Interviewer: The target is LptC, the LPS export ABC transporter periplasmic protein, from Akkermansia.

Target sequence: MMKLLSTCILATAMHGMAAQADTSLPAATPFAGVDKKLPMLELLPVGKVLPKVSLSRYEGPRLSMLLTASSVTVAAPQEIAASILNIYLYGKDNQTSRLFTRAASYFLDKKLVVSHTETTLKEENISARGTGLYLDTDIKRGIILGPVQTTIRTDQRNK

Starting minibinder: EKEYEFRFRHIFYFGMNKKIRKKYIKLLKRMAKAYNSGNITDEVLDKFDRKIEALFREAEEEEE

Modelled complex:
């Protein structure tokens, strides 16, 4: 049974991640004023505002995604509004990506992050800047909305 | 270090291994070259997007 994969789904995984976090990840953060974790976003009342929010998603023991926001508002039962949002994506082979946008909605039931404001993506070989974002956290796919200026940097190793 | 730029939309998938990511970067470079040479239409851009989506599906199937 593929229990490891099912426990990493973002909205449902908030409960699973809290249960799986018996190893204290990412509790080993060195930051003063440690960001507050929200293991059960679906239980917060509409209108609640929380500062300095951090949300972790795991695939088994591996951290796959980390969302941080300067503030979060519960806009509807299945909708979280985030300000100053960073999304850190931890891919295979130690590949990492960072998305940044100043305002976004996270639709918990659709597993979708949407922004209609400027969004940047930064990776080892790619930088992209556009006017918005659609990110499907379930299938790990996204679109930076256009017009997008995409810069691709290569060295000789990326033949 | 070479830089390639284009202005369209950017689709991405963070489940690729390094092998498939190399193919993805090559497709993006080809798209940028078409864009910068002025040989770009909506149909050509959609064609590149479909090729990139096929790479994403290849990456998903290799995980099965």
């Amino acid at each position: 049974m593929m229990k490891l994969l099912s426990t990493c789904i973002l909205a449902t995984a908030m409960h699973g991640m809290a249960a799986q976090a018996d190893t204290s990840l990412p509790a080993a953060t060195p930051f003063a004023g440690v960001d507050k974790k929200l293991p059960m976003l679906e239980l917060l009342p509409v209108g609640k505002v929380l500062p300095k929010v951090s949300l972790s998603r795991y695939e088994g023991p591996r951290l796959s995604m980390l969302l941080t926001a300067s503030s979060v508002t519960v806009a509807a039962p299945q909708e979280i509004a985030a300000s100053i949002l960073n999304i850190y994506l931890y891919g295979k082979d130690n590949q990492t990506s960072r998305l940044f946008t100043r305002a976004a909605s996270y639709f918990l039931d659709k597993k979708l992050v949407v922004s209609h404001t400027e969004t940047t993506l930064k990776e080892e070989n790619i930088s992209a800047r556009g006017t918005g974002l659609y990110l499907d956290t379930d299938i790990k796919r996204g679109i930076i909305l256009g017009p997008v200026q995409t810069t691709i940097r290569t060295d000789q190793r990326n033949k | 270090e070479k830089e390639y730029e284009f202005r369209f939309r950017h689709i991405f998938y963070f489940g690729m291994n390094k092998k498939i990511r190399k193919k993805y970067i090559k497709l993006l470079k080809r798209m940028a070259k078409a864009y910068n040479s002025g040989n770009i239409t909506d149909e050509v851009l959609d064609k590149f997007d479909r090729k990139i989506e096929a790479l994403f599906r290849e990456a998903e199937e290799e995980e099965e």

Designer: Every structure and binding outcome here is a computer prediction, not a measurement.

Interviewer: Binder F6 and F8 make backbone hydrogen bonds to target T150 and V148, while F6 and L28 touch target I152. Is F6I/F8L/L28W tolerated without loss of affinity?

Designer: No, predicted affinity drops. W28 reaches target I126, T150 and I152, but I6 and L8 hardly make contact, and the binder's first strand loses its backbone bonds. Aromatic rings may help seat that strand.

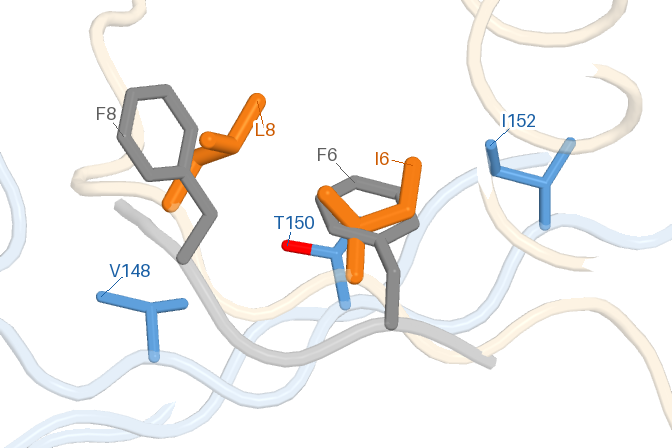
F6I and F8L near target V148, T150 and I152, with old side chains gray, new ones orange and target residues blue. Dashes in these pictures mark polar contacts in a single prediction; only those that persist from model to model count as bonds in the text.

Interviewer: How does F6Y/N17S affect recognition? F6 rests on target T150 and I152, and loop residue N17 only grazes target K92, D93 and Q95.

Designer: Predicted recognition looks essentially the same, so the parent stays. Y6 touches T150, though without the backbone bond, and S17 remains peripheral.

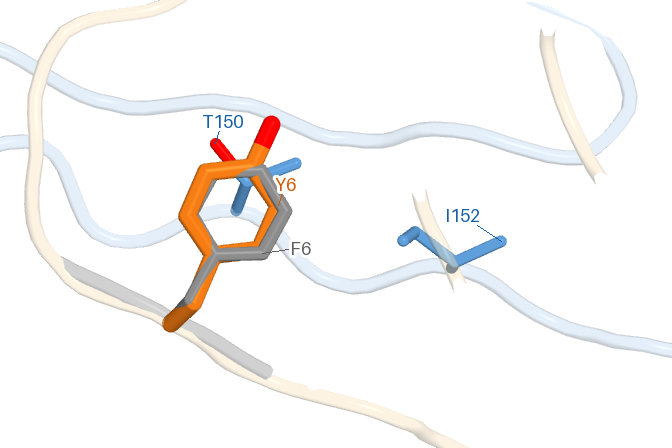
F6Y beside target T150 and I152.

Interviewer: In the first strand, E1 forms a salt bridge with target R153 and R7 lies against target Q149. Does E1M/R7Q strengthen, weaken or preserve binding?

Designer: Preserves it, by this estimate, and neither mutation is kept. M1 still touches R153, and Q7 hydrogen-bonds to Q149. The terminal salt bridge seems dispensable.

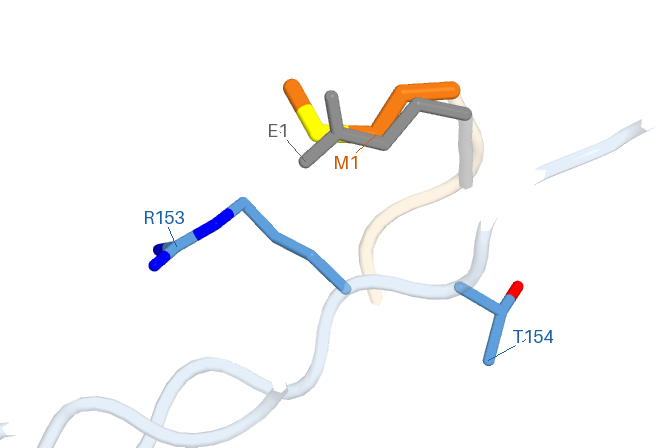
E1M beside target R153 and T154.

Interviewer: F12, in the second strand, nestles among target L99, L121, L133, L135, I143 and I144. F6 pairs with target T150, and K26 has no lasting contact. Is binding better after F6T/F12Q/K26D?

Designer: It's predicted to be far worse, with no reliable placement of the binder. Putting polar glutamine in that hydrophobic pocket is a plausible cause, though losing the F6 ring could contribute.

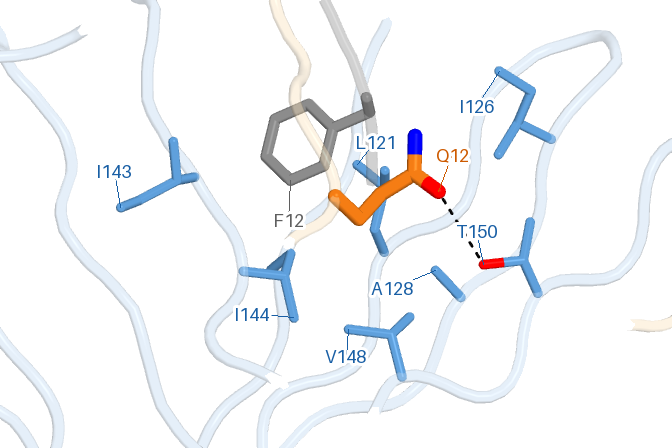
F12Q with target L121, I143 and I144.

Interviewer: Is H10L/F12W tolerated? H10 touches target A128 and bonds to the backbone of target I144, while F12 fills the pocket.

Designer: No, predicted affinity falls sharply. Both backbone bonds survive, but L10 leaves A128, and W12 reaches target E123 while losing L133, I143 and I144. Tryptophan may be too bulky, or the histidine may be missed.

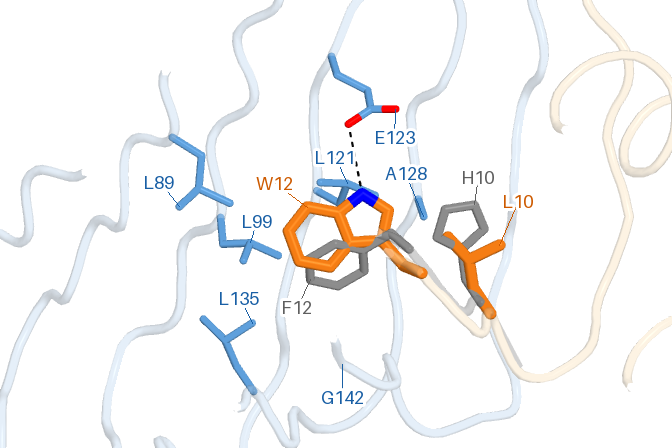
F12W and H10L among target L99, L121, E123 and A128.

Interviewer: E1 pairs with target R153, Y13 lies against target K140 and R141, and G15's backbone bonds to target K92. What does E1R/Y13I/G15N do to recognition?

Designer: It suffers badly in the prediction. R1 puts a positive charge beside R153, probably causing repulsion. I13 and N15 retain the old contacts, so these don't explain any further cost.

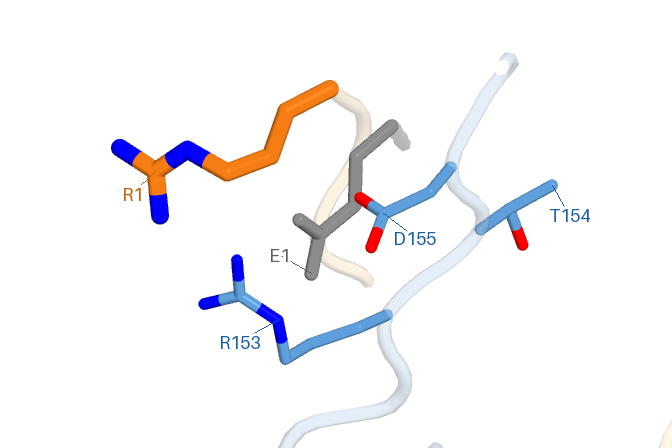
E1R near target R153, T154 and D155.

Interviewer: In the helices, R21 forms a salt bridge with target E123, L28 touches target I152, and E53 skims target R141. Your estimate for R21E/L28R/E53M?

Designer: Binding weakens, by this estimate. E21 loses the bridge, R28 shifts to target I126, and M53 finds no stable partner. The first strand also sheds backbone bonds. An acid at 21 probably suits E123 poorly.

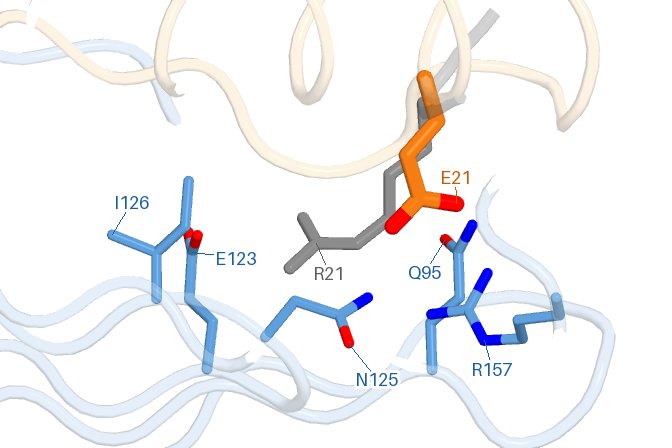
R21E near target Q95, E123 and N125.

Interviewer: F8 and H10 bond to the backbone at target V148 and I144, and R21 pairs with target E123. Is binding better after F8W/H10S/R21W, or not?

Designer: Not in the prediction. It's much worse, and no trustworthy complex emerges. Crowding by the tryptophans or a gap left by serine could be responsible.

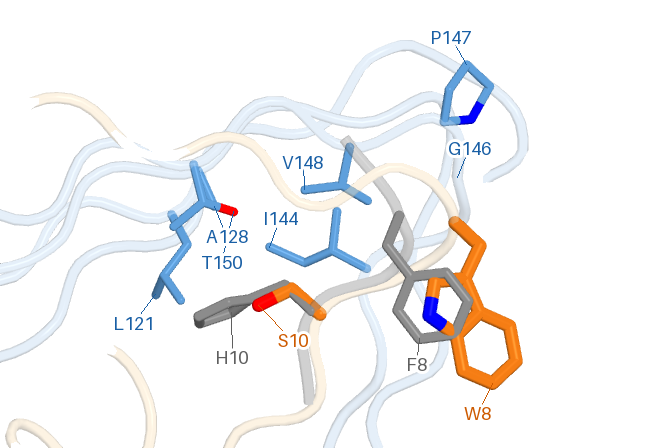
H10S and F8W near target A128, I144 and V148.

Interviewer: Is F6Y/R21Y/K29I tolerated? F6 sits on target T150 and I152, R21 bridges to target E123, and K29 touches target I152 and T154.

Designer: Yes, with predicted affinity about unchanged, so the parent stands. Y6 keeps its contacts, I29 touches I152, and Y21 hydrogen-bonds to E123. That bond may substitute for the salt bridge.

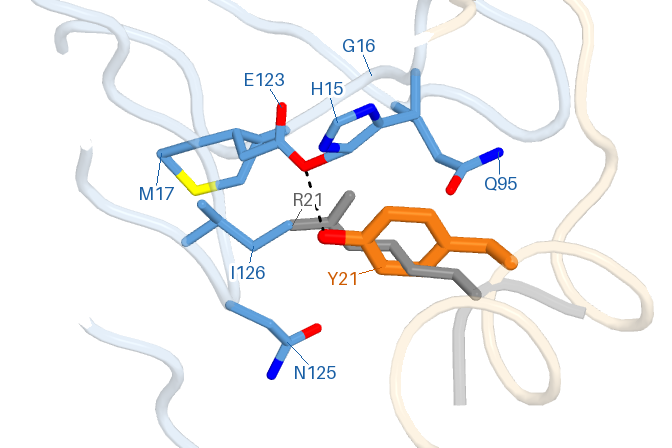
R21Y beside target E123, N125 and I126.

Interviewer: Y13 meets target K140 and R141, R21 meets target E123, and I25 meets target N125. How does Y13D/R21E/I25M affect recognition?

Designer: Predicted recognition suffers severely, leaving no dependable binding arrangement. Again an acid replaces E123's partner, although losing the ring at 13 may also matter.

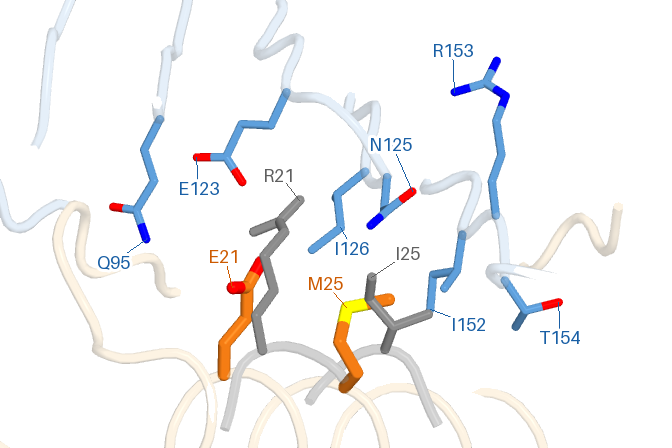
I25M and R21E near target E123, N125 and I126.

Interviewer: E5 hydrogen-bonds to target Q149 and touches target T151. F8 bonds to target V148, and L28 touches target I152. Does E5S/F8Y/L28N strengthen, weaken or preserve binding?

Designer: Strengthens it, by this estimate, and this variant becomes the parent. S5, Y8 and N28 keep the Q149, V148 and I152 contacts, while binder H10 and R21 settle against target I144 and E123. Smaller residues at 5 and 28 may allow a closer fit, but no mutation is isolated.

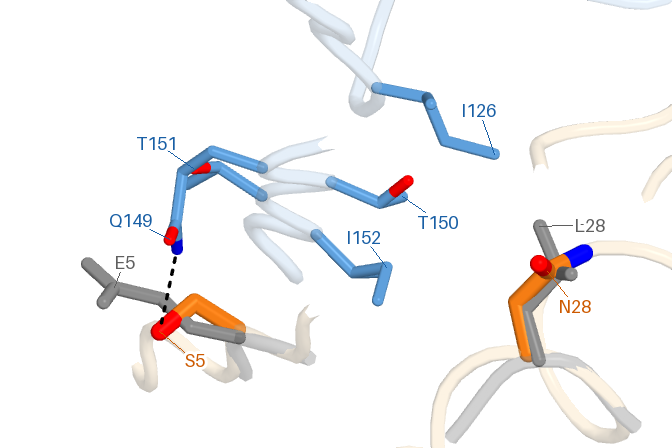
E5S and L28N near target I126, Q149, T151 and I152.

Interviewer: R7 leans on target Q149, and N17 is marginal to the target's K92 region. Is binding better after R7Q/N17S?

Designer: Better, yes, as predicted, and both carry forward. Their own contacts hardly change, but binder E3 gains a salt bridge to target R153. Each appeared earlier in a neutral variant, so the benefit may depend on context.

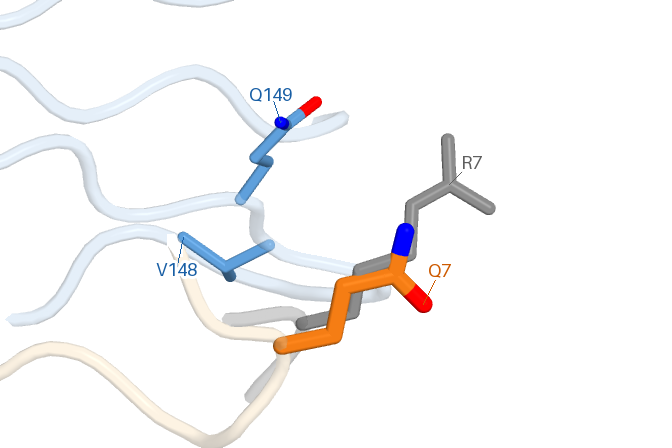
R7Q beside target V148 and Q149.

Interviewer: E3 and E53 now form salt bridges with target R153 and R141, and F6 lies on target T150 and I152. Is E3Q/F6L/E53W tolerated?

Designer: No, modelled affinity declines. Both bridges go, though W53 touches R141. The first strand slips out of register: Q3 takes over Y4's backbone bond to I152, and L6 moves to target P147 and Q149. This again suggests a ring at 6 holds the alignment.

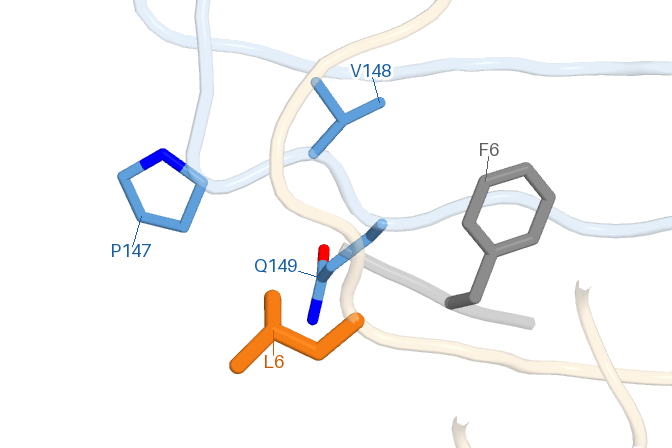
F6L near target P147, V148 and Q149, with the old binder overlaid on the new pose.

Interviewer: K2 bonds to target T154's backbone. H10 touches target A128 and I144 and hydrogen-bonds to T150, while R21 engages target E123 and E124. How does recognition fare with K2R/H10A/R21F?

Designer: It's predicted to suffer greatly. R2 loses its bond, A10 keeps only its backbone bond to I144, and F21 touches E123 without hydrogen bonding. The missing polar side chains at 10 and 21 are likely causes.

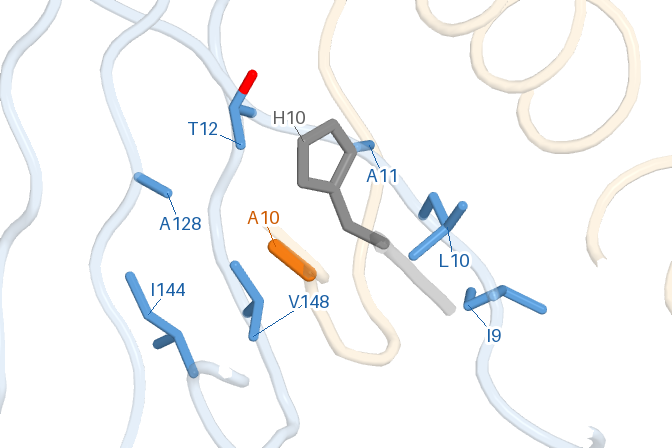
H10A near target A128, I144 and V148.

Interviewer: F6 covers target T150 and I152, loop residue F14 touches target L89 and K140, and E63 meets target K92 and K140. Your estimate for F6Y/F14A/E63N?

Designer: Binding strengthens, by this estimate, making this the parent. Y6 and A14 preserve their predecessors' contacts, and N63 hydrogen-bonds to K92, giving up the K140 salt bridge. The ring at 14 seems unnecessary, but the contacts don't explain the gain.

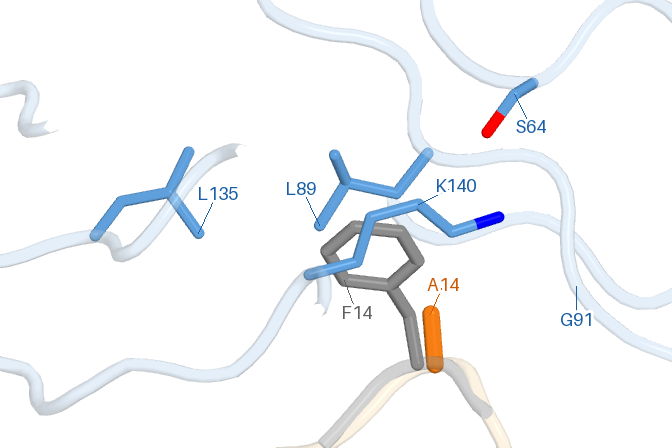
F14A beside target L89 and K140.

Interviewer: Q7 touches target Q149, and Y13 rests on target R141. Is binding better after Q7A/Y13D, or not?

Designer: It's predicted to be worse. D13 forms a salt bridge with R141, but A7 scarcely reaches Q149, and binder E3 and M16 lose their bonds to target R153 and Q95. The new charge pair apparently can't offset the losses.

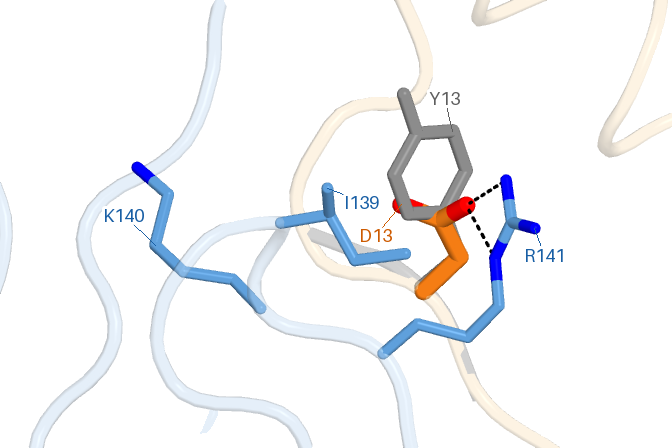
Y13D near target I139, K140 and R141.

Interviewer: E1 pairs with target R153, and K2 bonds to target T154's backbone. Is E1M/K2Q tolerated?

Designer: Yes, predicted affinity is about level, and the parent stays. M1 lies along target R153, T154 and D155, and Q2 keeps the backbone bond, which evidently doesn't require lysine.

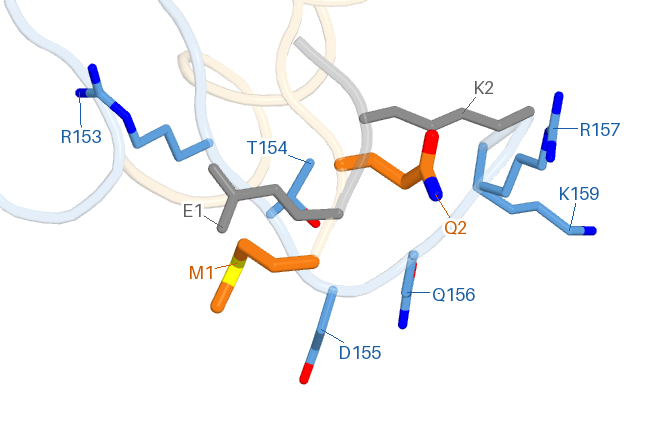
K2Q and E1M near target R153, T154 and D155.

Interviewer: Which design is best overall?

Designer: The one carrying E5S/F6Y/R7Q/F8Y/F14A/N17S/L28N/E63N. It is predicted to bind far better than the start, with a confidently modelled interface.

Final sequence: EKEYSYQYRHIFYAGMSKKIRKKYIKLNKRMAKAYNSGNITDEVLDKFDRKIEALFREAEEENE

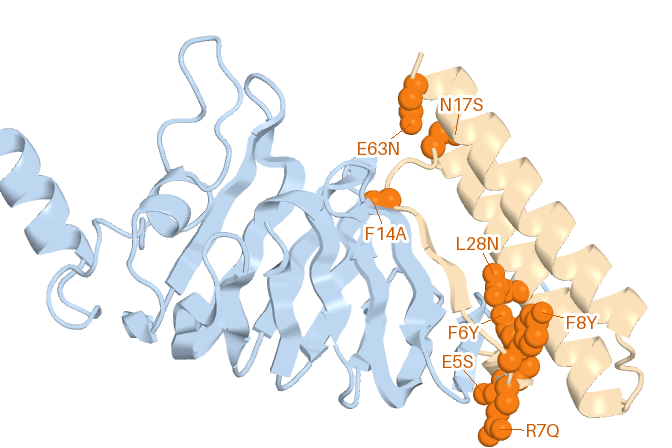
The final complex, with the target pale blue, the binder pale orange and side chains that differ from the start as orange spheres.

Interviewer: What does this target want from a binder?

Designer: The predictions favor backbone pairing along two target strands: binder positions 2, 4, 6 and 8 with T154, I152, T150 and V148, and positions 10, 12 and 14 with I144, G142 and K140.

On that framework, they favor phenylalanine or tyrosine at 6 and 8, histidine at 10, phenylalanine in the hydrophobic pocket at 12, and tyrosine at 13 against target R141. Position 21 suits a hydrogen-bond donor for target E123, such as arginine or tyrosine. Small side chains suffice at 5, 14 and 28.

They disfavor aliphatic residues at 6, glutamine or tryptophan at 12, tryptophan or arginine at 28, and like charges facing target E123 or R153. Because mutations always come in groups here, each preference remains an inference.